Tuning a minibinder against Parabacteroides SecB

The surface this binder covers is an exposed strand edge with adjoining loops and a stretch of helix. It belongs to SecB, a protein-export chaperone from Parabacteroides.

Target sequence: MGEVKKAKFSFEKYIIEDATIHVSNKKMDKTINFNFELKGLIDKDQKIFELTLETSIKDKAESFLIEISAVATFKYVEDENGDIPMPFLLHNAPAILFPYIRAYIANLSALSGIQTILLPTINMSGLAKELERNIKYKEKKPE

Starting 66-residue binder: GFDFDLDDNTIGFSFEYEGKLIEVVYVVTIDGVEYDLAIDATDAKSDEEIQEKFEEALEELEEELQ

The predicted pose of the binder on its target:
Amino acid sequence: MGEVKKAKFSFEKYIIEDATIHVSNKKMDKTINFNFELKGLIDKDQKIFELTLETSIKDKAESFLIEISAVATFKYVEDENGDIPMPFLLHNAPAILFPYIRAYIANLSALSGIQTILLPTINMSGLAKELERNIKYKEKKPE
Amino acid sequence: GFDFDLDDNTIGFSFEYEGKLIEVVYVVTIDGVEYDLAIDATDAKSDEEIQEKFEEALEELEEELQ
Repeated sequence: MGEVKKAKFSFEKYIIEDATIHVSNKKMDKTINFNFELKGLIDKDQKIFELTLETSIKDKAESFLIEISAVATFKYVEDENGDIPMPFLLHNAPAILFPYIRAYIANLSALSGIQTILLPTINMSGLAKELERNIKYKEKKPE
Repeated sequence: GFDFDLDDNTIGFSFEYEGKLIEVVYVVTIDGVEYDLAIDATDAKSDEEIQEKFEEALEELEEELQ
């Protein structure tokens, strides 16, 4: 009987820890700024990767401001050498989380009575190096 | 931030990572259809360079639609 190959990386859940929207009576501008950062936390004992996304979205006129803090949890399987599968953490995890945040922003804006803010697709390929700089490892506690 | 120069049929999105511009996407509506024109901004030397790339992409799009 052949061995079943299992995924090395699985998305477990995400939560929106914080979401705020401010709307003013100004006319919405056609220039939208999306600013974000990614942080990662690796728990080697549990083989868990937590990806934190902090973001703000606003138009140039500041007719609206949306701020979101989200945390996604992924489980990973170490490779044959006991190494963490960093490409999945650095490339796949952001790519999995971003569509949920896009949908959240679209729904939040539409349900708040302003024009629906639907973010276009962005090129995620350059973000791996930036996320790698912001990876931390959970320290073992002394006995 | 990036300073867009937009026609009425266009919405501009600037994407910043930790305050640094990485991509600009112009969403252009032509005859009721939306087109995303994405421009890598990570190594752009000026806003004018980004605008020039947009104008080239838009011209190509308009030629394809004729």

The binder's first strand pairs, backbone to backbone, with target Ile32, Phe34 and Phe36. All structures and binding changes here are computed by a model rather than measured. Each trial mutates the working design, meaning the best binder so far, and is compared with it. Residues belong to the binder unless marked as the target's.

Does the L6P, G19T variant bind less well than the working design? Yes, far less well, the model predicts. Originally, loop residue Leu6 rests against target Lys30, and the Gly19 backbone hydrogen-bonds to target Asn35. The variant cannot be placed reliably, so its contacts are unknown.

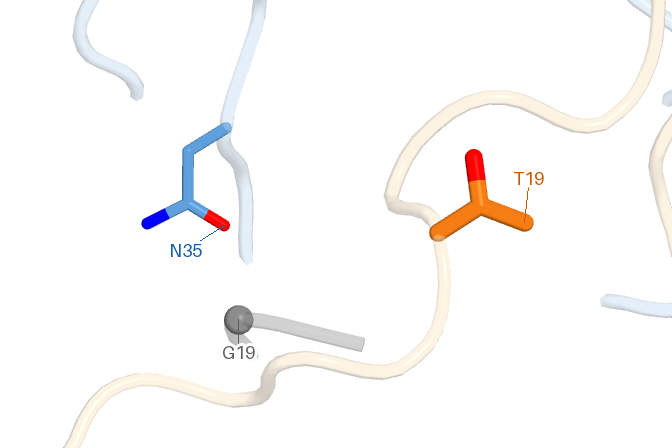
G19T overlaid on the earlier pose near target Asn35, with the old residue gray, the new orange and the target blue. The close-ups each come from a single predicted structure, whose polar contacts are dashed; the text goes by what most predictions agree on, which may be fewer bonds.

Is the F13N, E16N, E18Y variant better, worse or the same? Far worse in predicted binding, with no dependable placement. Glu16 and Glu18 normally line the target strand, while Phe13 nestles against target Ile32, Leu119 and Pro120. Polar asparagine probably suits that greasy patch poorly, though its effect is not isolated.

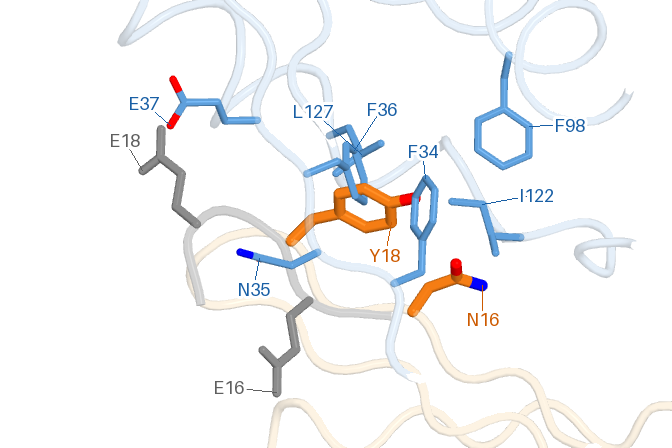
E18Y and E16N overlaid on the earlier pose near target Asn35, Phe36 and Glu37.

Should the combination F13H, G19M, E23M be avoided? Yes, predicted binding drops sharply. It makes position 13 more polar, removes a flexible glycine and replaces second-strand Glu23, which touches target Ile122 and Asn123. No trustworthy complex emerges to show which matters.

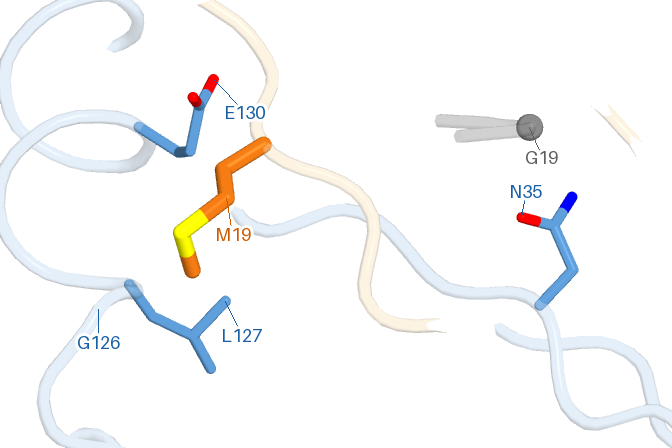
G19M overlaid on the earlier pose near target Asn35, Leu127 and Glu130.

Are F4P, Y17L and E18D bad news for binding? No, the prediction is about unchanged. Leu17 loses tyrosine's hydrogen bonds to target Leu38 and Asn134 but still meets target Phe36 and Leu127, suggesting that hydrophobic contact can suffice here. Asp18 stays near like charges, and Pro4 only grazes target Thr31. The mutations are not kept.

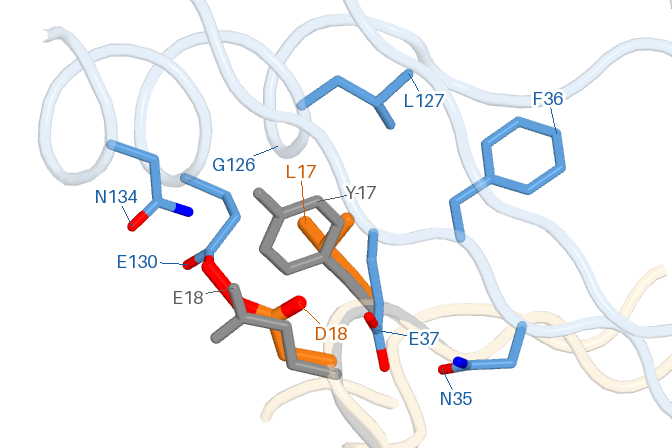
Y17L and E18D beside target Phe36, Glu37 and Glu130.

Does the S14A, F15K variant bind less well? Yes, it is predicted to be much weaker. Ala14 keeps the strand pairing but loses serine's hydrogen bond to target Asn33. Lys15 reaches the backbone of target Asn123 but gives up phenylalanine's contacts with target Pro120 and Ile122. A charge beside target Phe34 is plausibly costly.

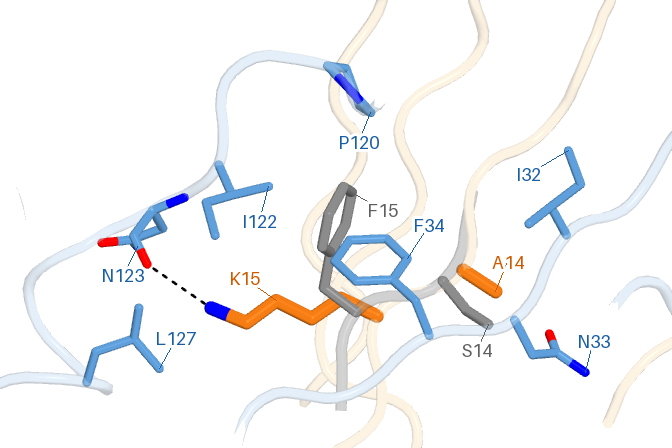
F15K and S14A with target Asn33, Phe34 and Asn123.

How does D8Q with I11D compare: better, worse or the same? Much worse in modelled binding. The loop's salt bridge from Asp8 to target Lys30 disappears, position 11 remains marginal to the interface, and the binder sits differently. The lost charge pair may have helped position it.

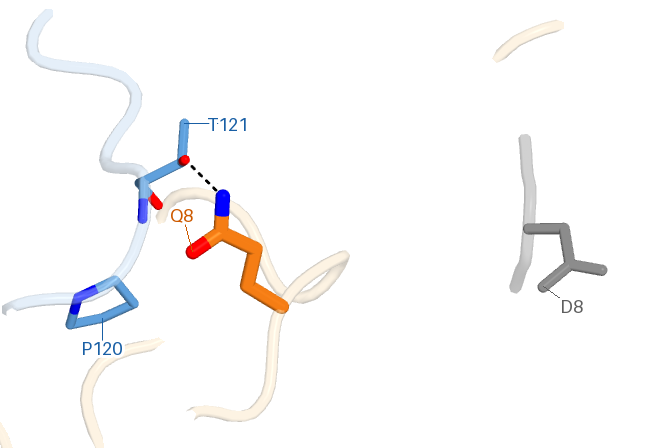
D8Q near target Pro120 and Thr121, with the old binder overlaid on the new pose.

Should S14H, I22F and E23P together be avoided? Yes, expected binding falls steeply. His14 lacks the hydrogen bond to target Asn33, Phe22 loses isoleucine's contact with target Phe36, and Pro23 no longer bonds to target Asn123. Proline may also disturb the binder's second strand.

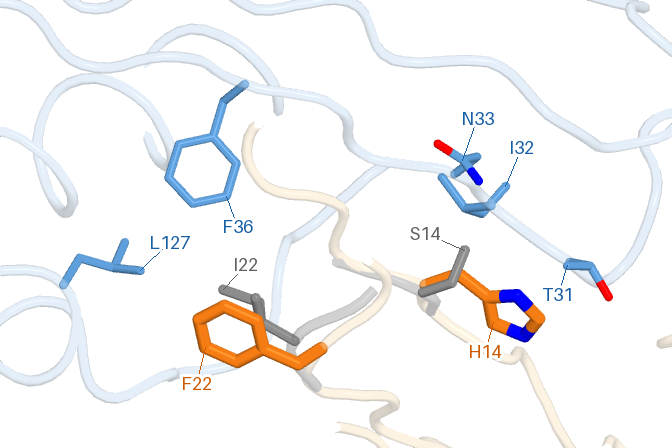
S14H and I22F with target Asn33, Phe36 and Leu127.

Is the set I11E, E16Q, V25E bad news? Yes, very bad for predicted binding. Gln16 loses glutamate's hydrogen bond to target Asn33, while Glu11 stays peripheral. On the second strand, Glu25 puts a charge where valine met the nonpolar ring of target Pro120, a likely mismatch.

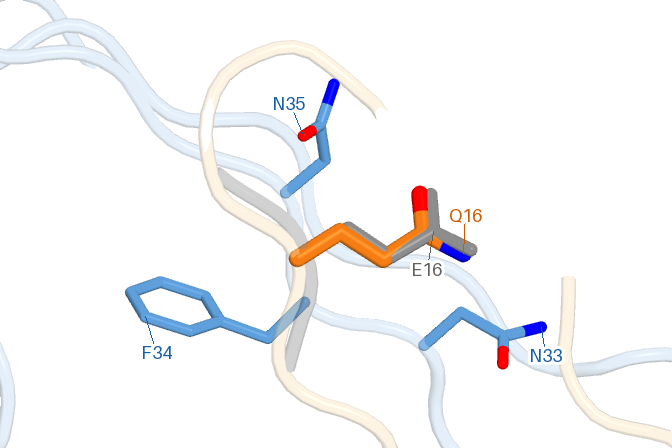
E16Q beside target Asn33, Phe34 and Asn35.

Does the D8S, S14T, E16D variant bind less well? Yes, far less well by prediction, and its placement is uncertain. The original side chains all make polar links, to target Lys30 or Asn33. Such links depend on reach and angle, so even conservative replacements might break them.

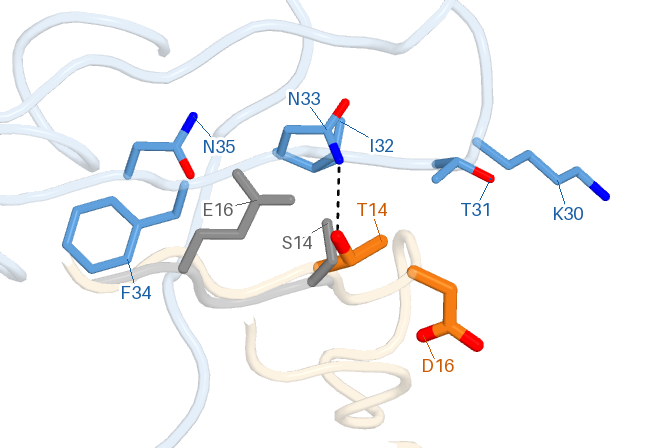
S14T and E16D with target Ile32, Asn33 and Asn35.

Do F4I, G12A and E18G make binding better, worse or the same? About the same, as computed. Ala12 preserves the backbone bonds to target Lys30 and Ile32, while Ile4 only brushes target Thr31. Gly18 sheds both an awkward negative charge and a hydrogen bond to target Asn134, possibly an even trade. The starting design stays.

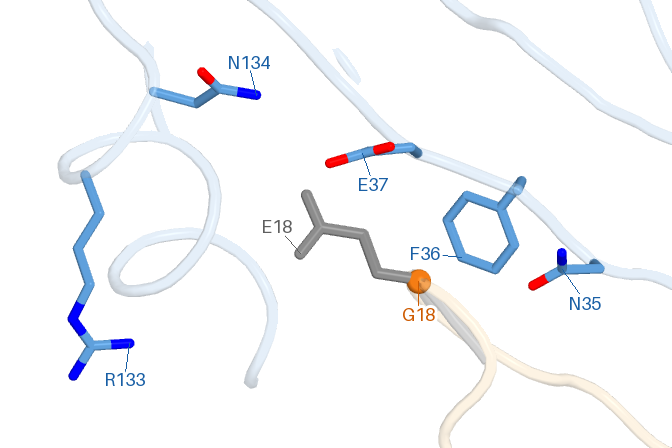
E18G near target Phe36, Glu37 and Asn134.

Should a designer avoid E16R with Y17F and E18D? Yes, modelled binding is far poorer, and no reliable arrangement is found. Positions 17 and 18 have already tolerated change, so suspicion falls on replacing Glu16, the partner of target Asn33, though this is unproven.

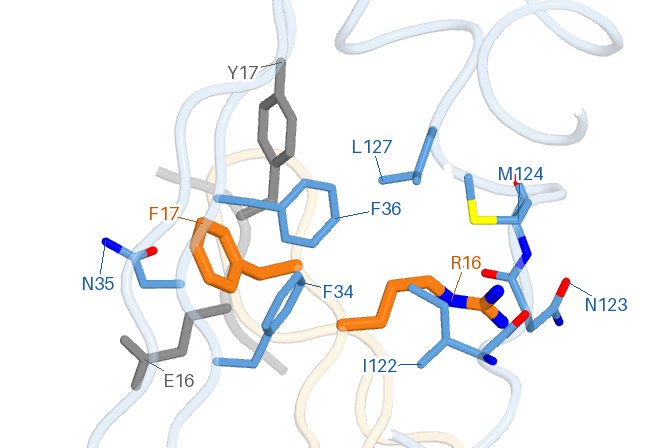
Y17F and E16R overlaid on the earlier pose near target Phe34, Asn35 and Phe36.

Do N9E, F15Y and E23F spell trouble? Yes, a large loss of binding is predicted. Tyr15 leaves target Pro120 and Ile122 and hydrogen-bonds to the backbone of target Phe36, which loses its pairing with Glu16. The added hydroxyl may therefore disrupt the strand. Phe23 trades a bond to target Asn123 for contact with target Phe34, and Glu9 hardly engages.

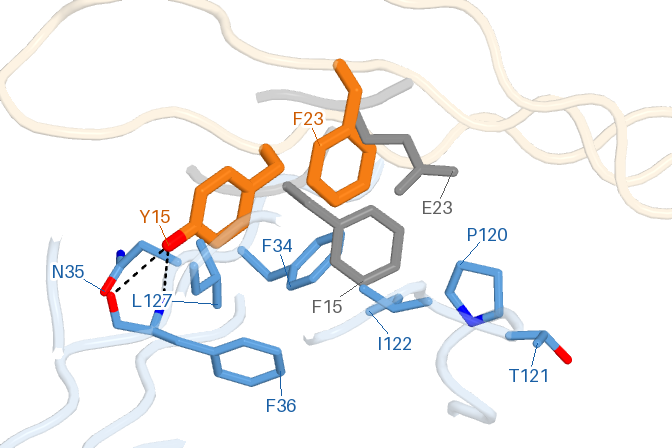
F15Y and E23F among target Phe34, Phe36 and Ile122.

Does the E16M, Y17K variant bind less well? Yes, by a wide predicted margin. Met16 cannot keep the hydrogen bond to target Asn33. Lys17 gains a salt bridge to target Glu130 but loses tyrosine's contacts with target Leu38 and Leu127, and the new charge pair apparently cannot compensate.

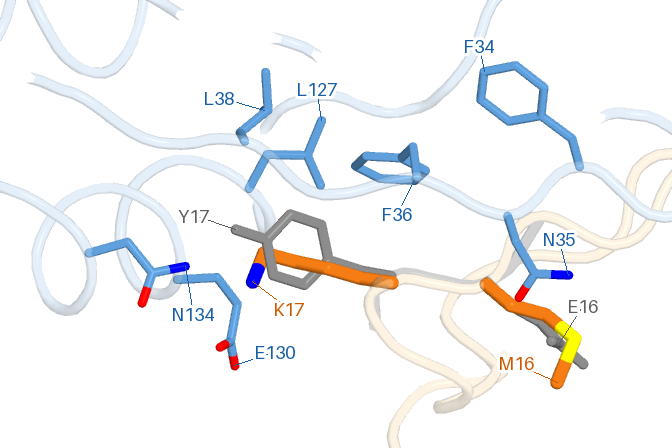
Y17K and E16M with target Asn35, Phe36 and Glu130.

Is the I11M, E16D, E23H variant stronger, weaker or unchanged? Far weaker in the prediction, with no credible placement. Ile11 scarcely meets the target, whereas Glu16 and Glu23 both hydrogen-bond to it. Aspartate may be too short at position 16, but no new contacts are available to confirm this.

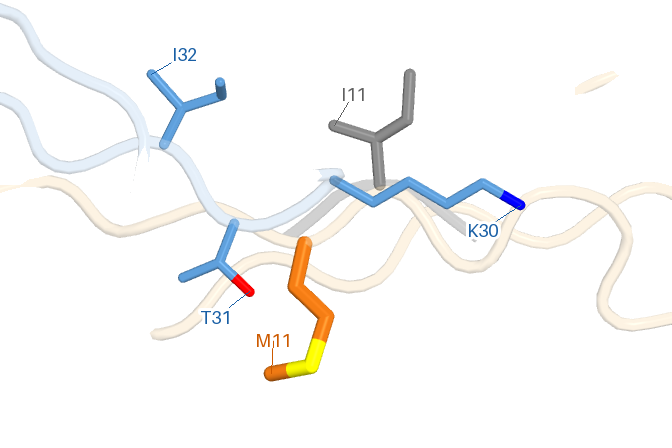
I11M overlaid on the earlier pose near target Lys30, Thr31 and Ile32.

Should E18K with T42R be avoided? No, it boosts predicted binding. Loop residue Glu18 sat near the negative charges of target Glu37 and Glu130, whereas Lys18 forms a salt bridge with target Glu37. Turning repulsion into attraction is the likely benefit, although Arg42, skimming target Gly126 and Leu127, may contribute. Both mutations enter the working design.

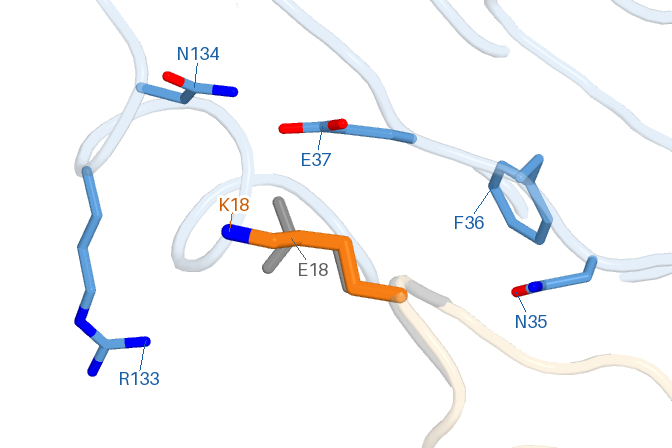
E18K beside target Asn35, Phe36 and Glu37.

Are F15V and E23Q bad news? No, neither good nor bad for expected binding. Val15 loses target Pro120 but retains target Phe34 and Ile122, so a smaller nonpolar residue seems adequate. Gln23 exchanges contact with target Ile122 for a hydrogen bond to the backbone of target Asn123. Neither is carried forward.

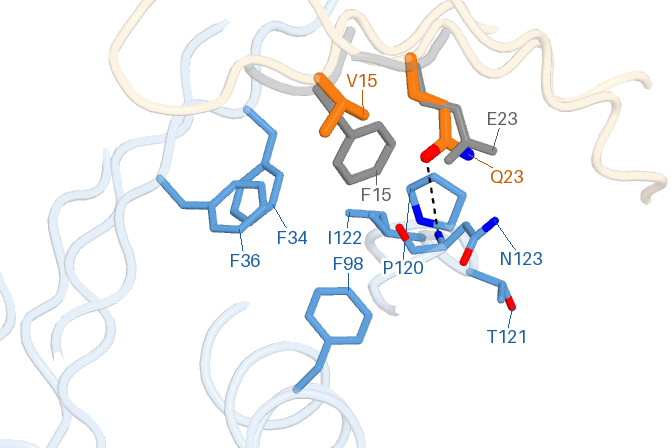
F15V and E23Q with target Phe34, Ile122 and Asn123.

Does the G12S, S14K, F54Y variant bind less well than the working design? Yes, much less well in the model. Ser12 adds a hydrogen bond to target Thr31, but the binder shifts, and both Lys14 and Glu16 lack the earlier bonds to target Asn33, which may explain the loss. Helical position 54 stays off the interface.

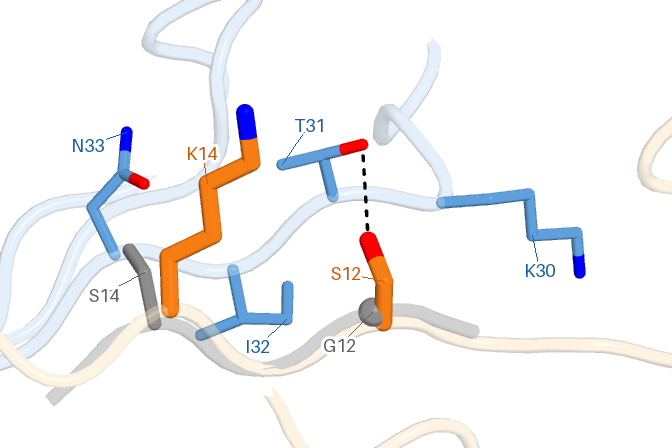
S14K and G12S beside target Thr31, Ile32 and Asn33.

Is G12F with S14N better, worse or the same? Worse, according to the prediction. Strand pairing survives and Asn14 still bonds to target Asn33, but Glu16 no longer does, and Asp3 loses its salt bridge to target Lys60. The larger side chains may unsettle their neighbours.

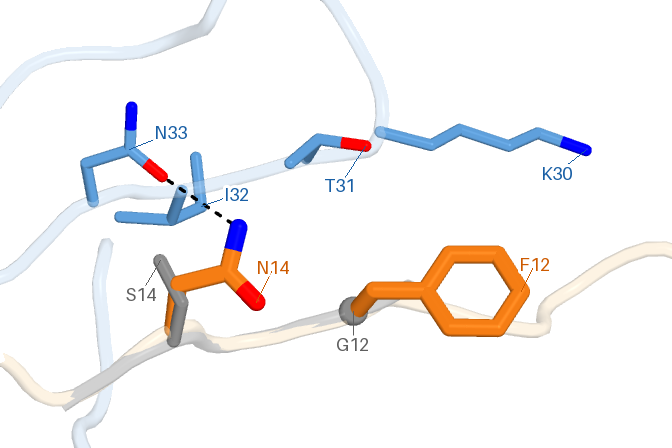
S14N and G12F along target Lys30 to Asn33.

Should the combination D7P, G12A, D36E be avoided? No, predicted binding improves. On the third strand, Asp36 only just reached target Pro120, while the longer Glu36 rests against it and hydrogen-bonds to both backbone and side chain of target Thr121. Pro7 and Ala12 keep their predecessors' backbone bonds and may stiffen the binder, so credit cannot be assigned singly. All three are kept.

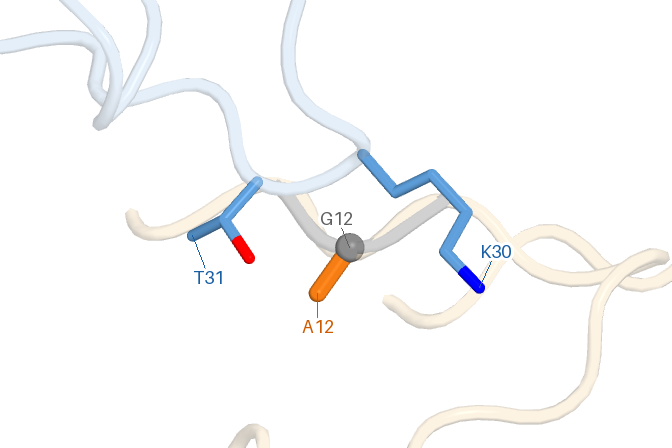
G12A beside target Lys30 and Thr31.

The best design overall carries D7P, G12A, E18K, D36E and T42R: GFDFDLPDNTIAFSFEYKGKLIEVVYVVTIDGVEYELAIDARDAKSDEEIQEKFEEALEELEEELQ

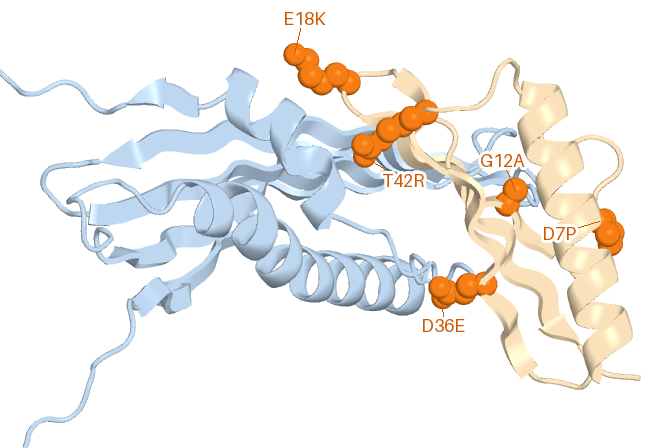
The final complex, with the target pale blue, the binder pale orange and side chains changed from the start as orange spheres.

The predictions favor a binder whose positions 12, 14, 16 and 18 pair with the target backbone from Lys30 to Phe36. Alongside, they favor hydrophobic contact from Phe13, Phe15, Tyr17, Ile22 and Val25, with valine tolerated at 15 and leucine at 17. Ser14 and Glu16, the partners of target Asn33, appear worth preserving, since every variant changing either fares worse, though always with other mutations present.

Around this core, the predictions favor acidic residues at 3 and 8 facing target Lys60 and Lys30, lysine at 18 facing target Glu37, and glutamate at 36 reaching target Thr121. They argue against combinations that put more polar or charged side chains at 13, 15 or 25, replace Gly19, or sacrifice the hydrogen bonds to target Asn33.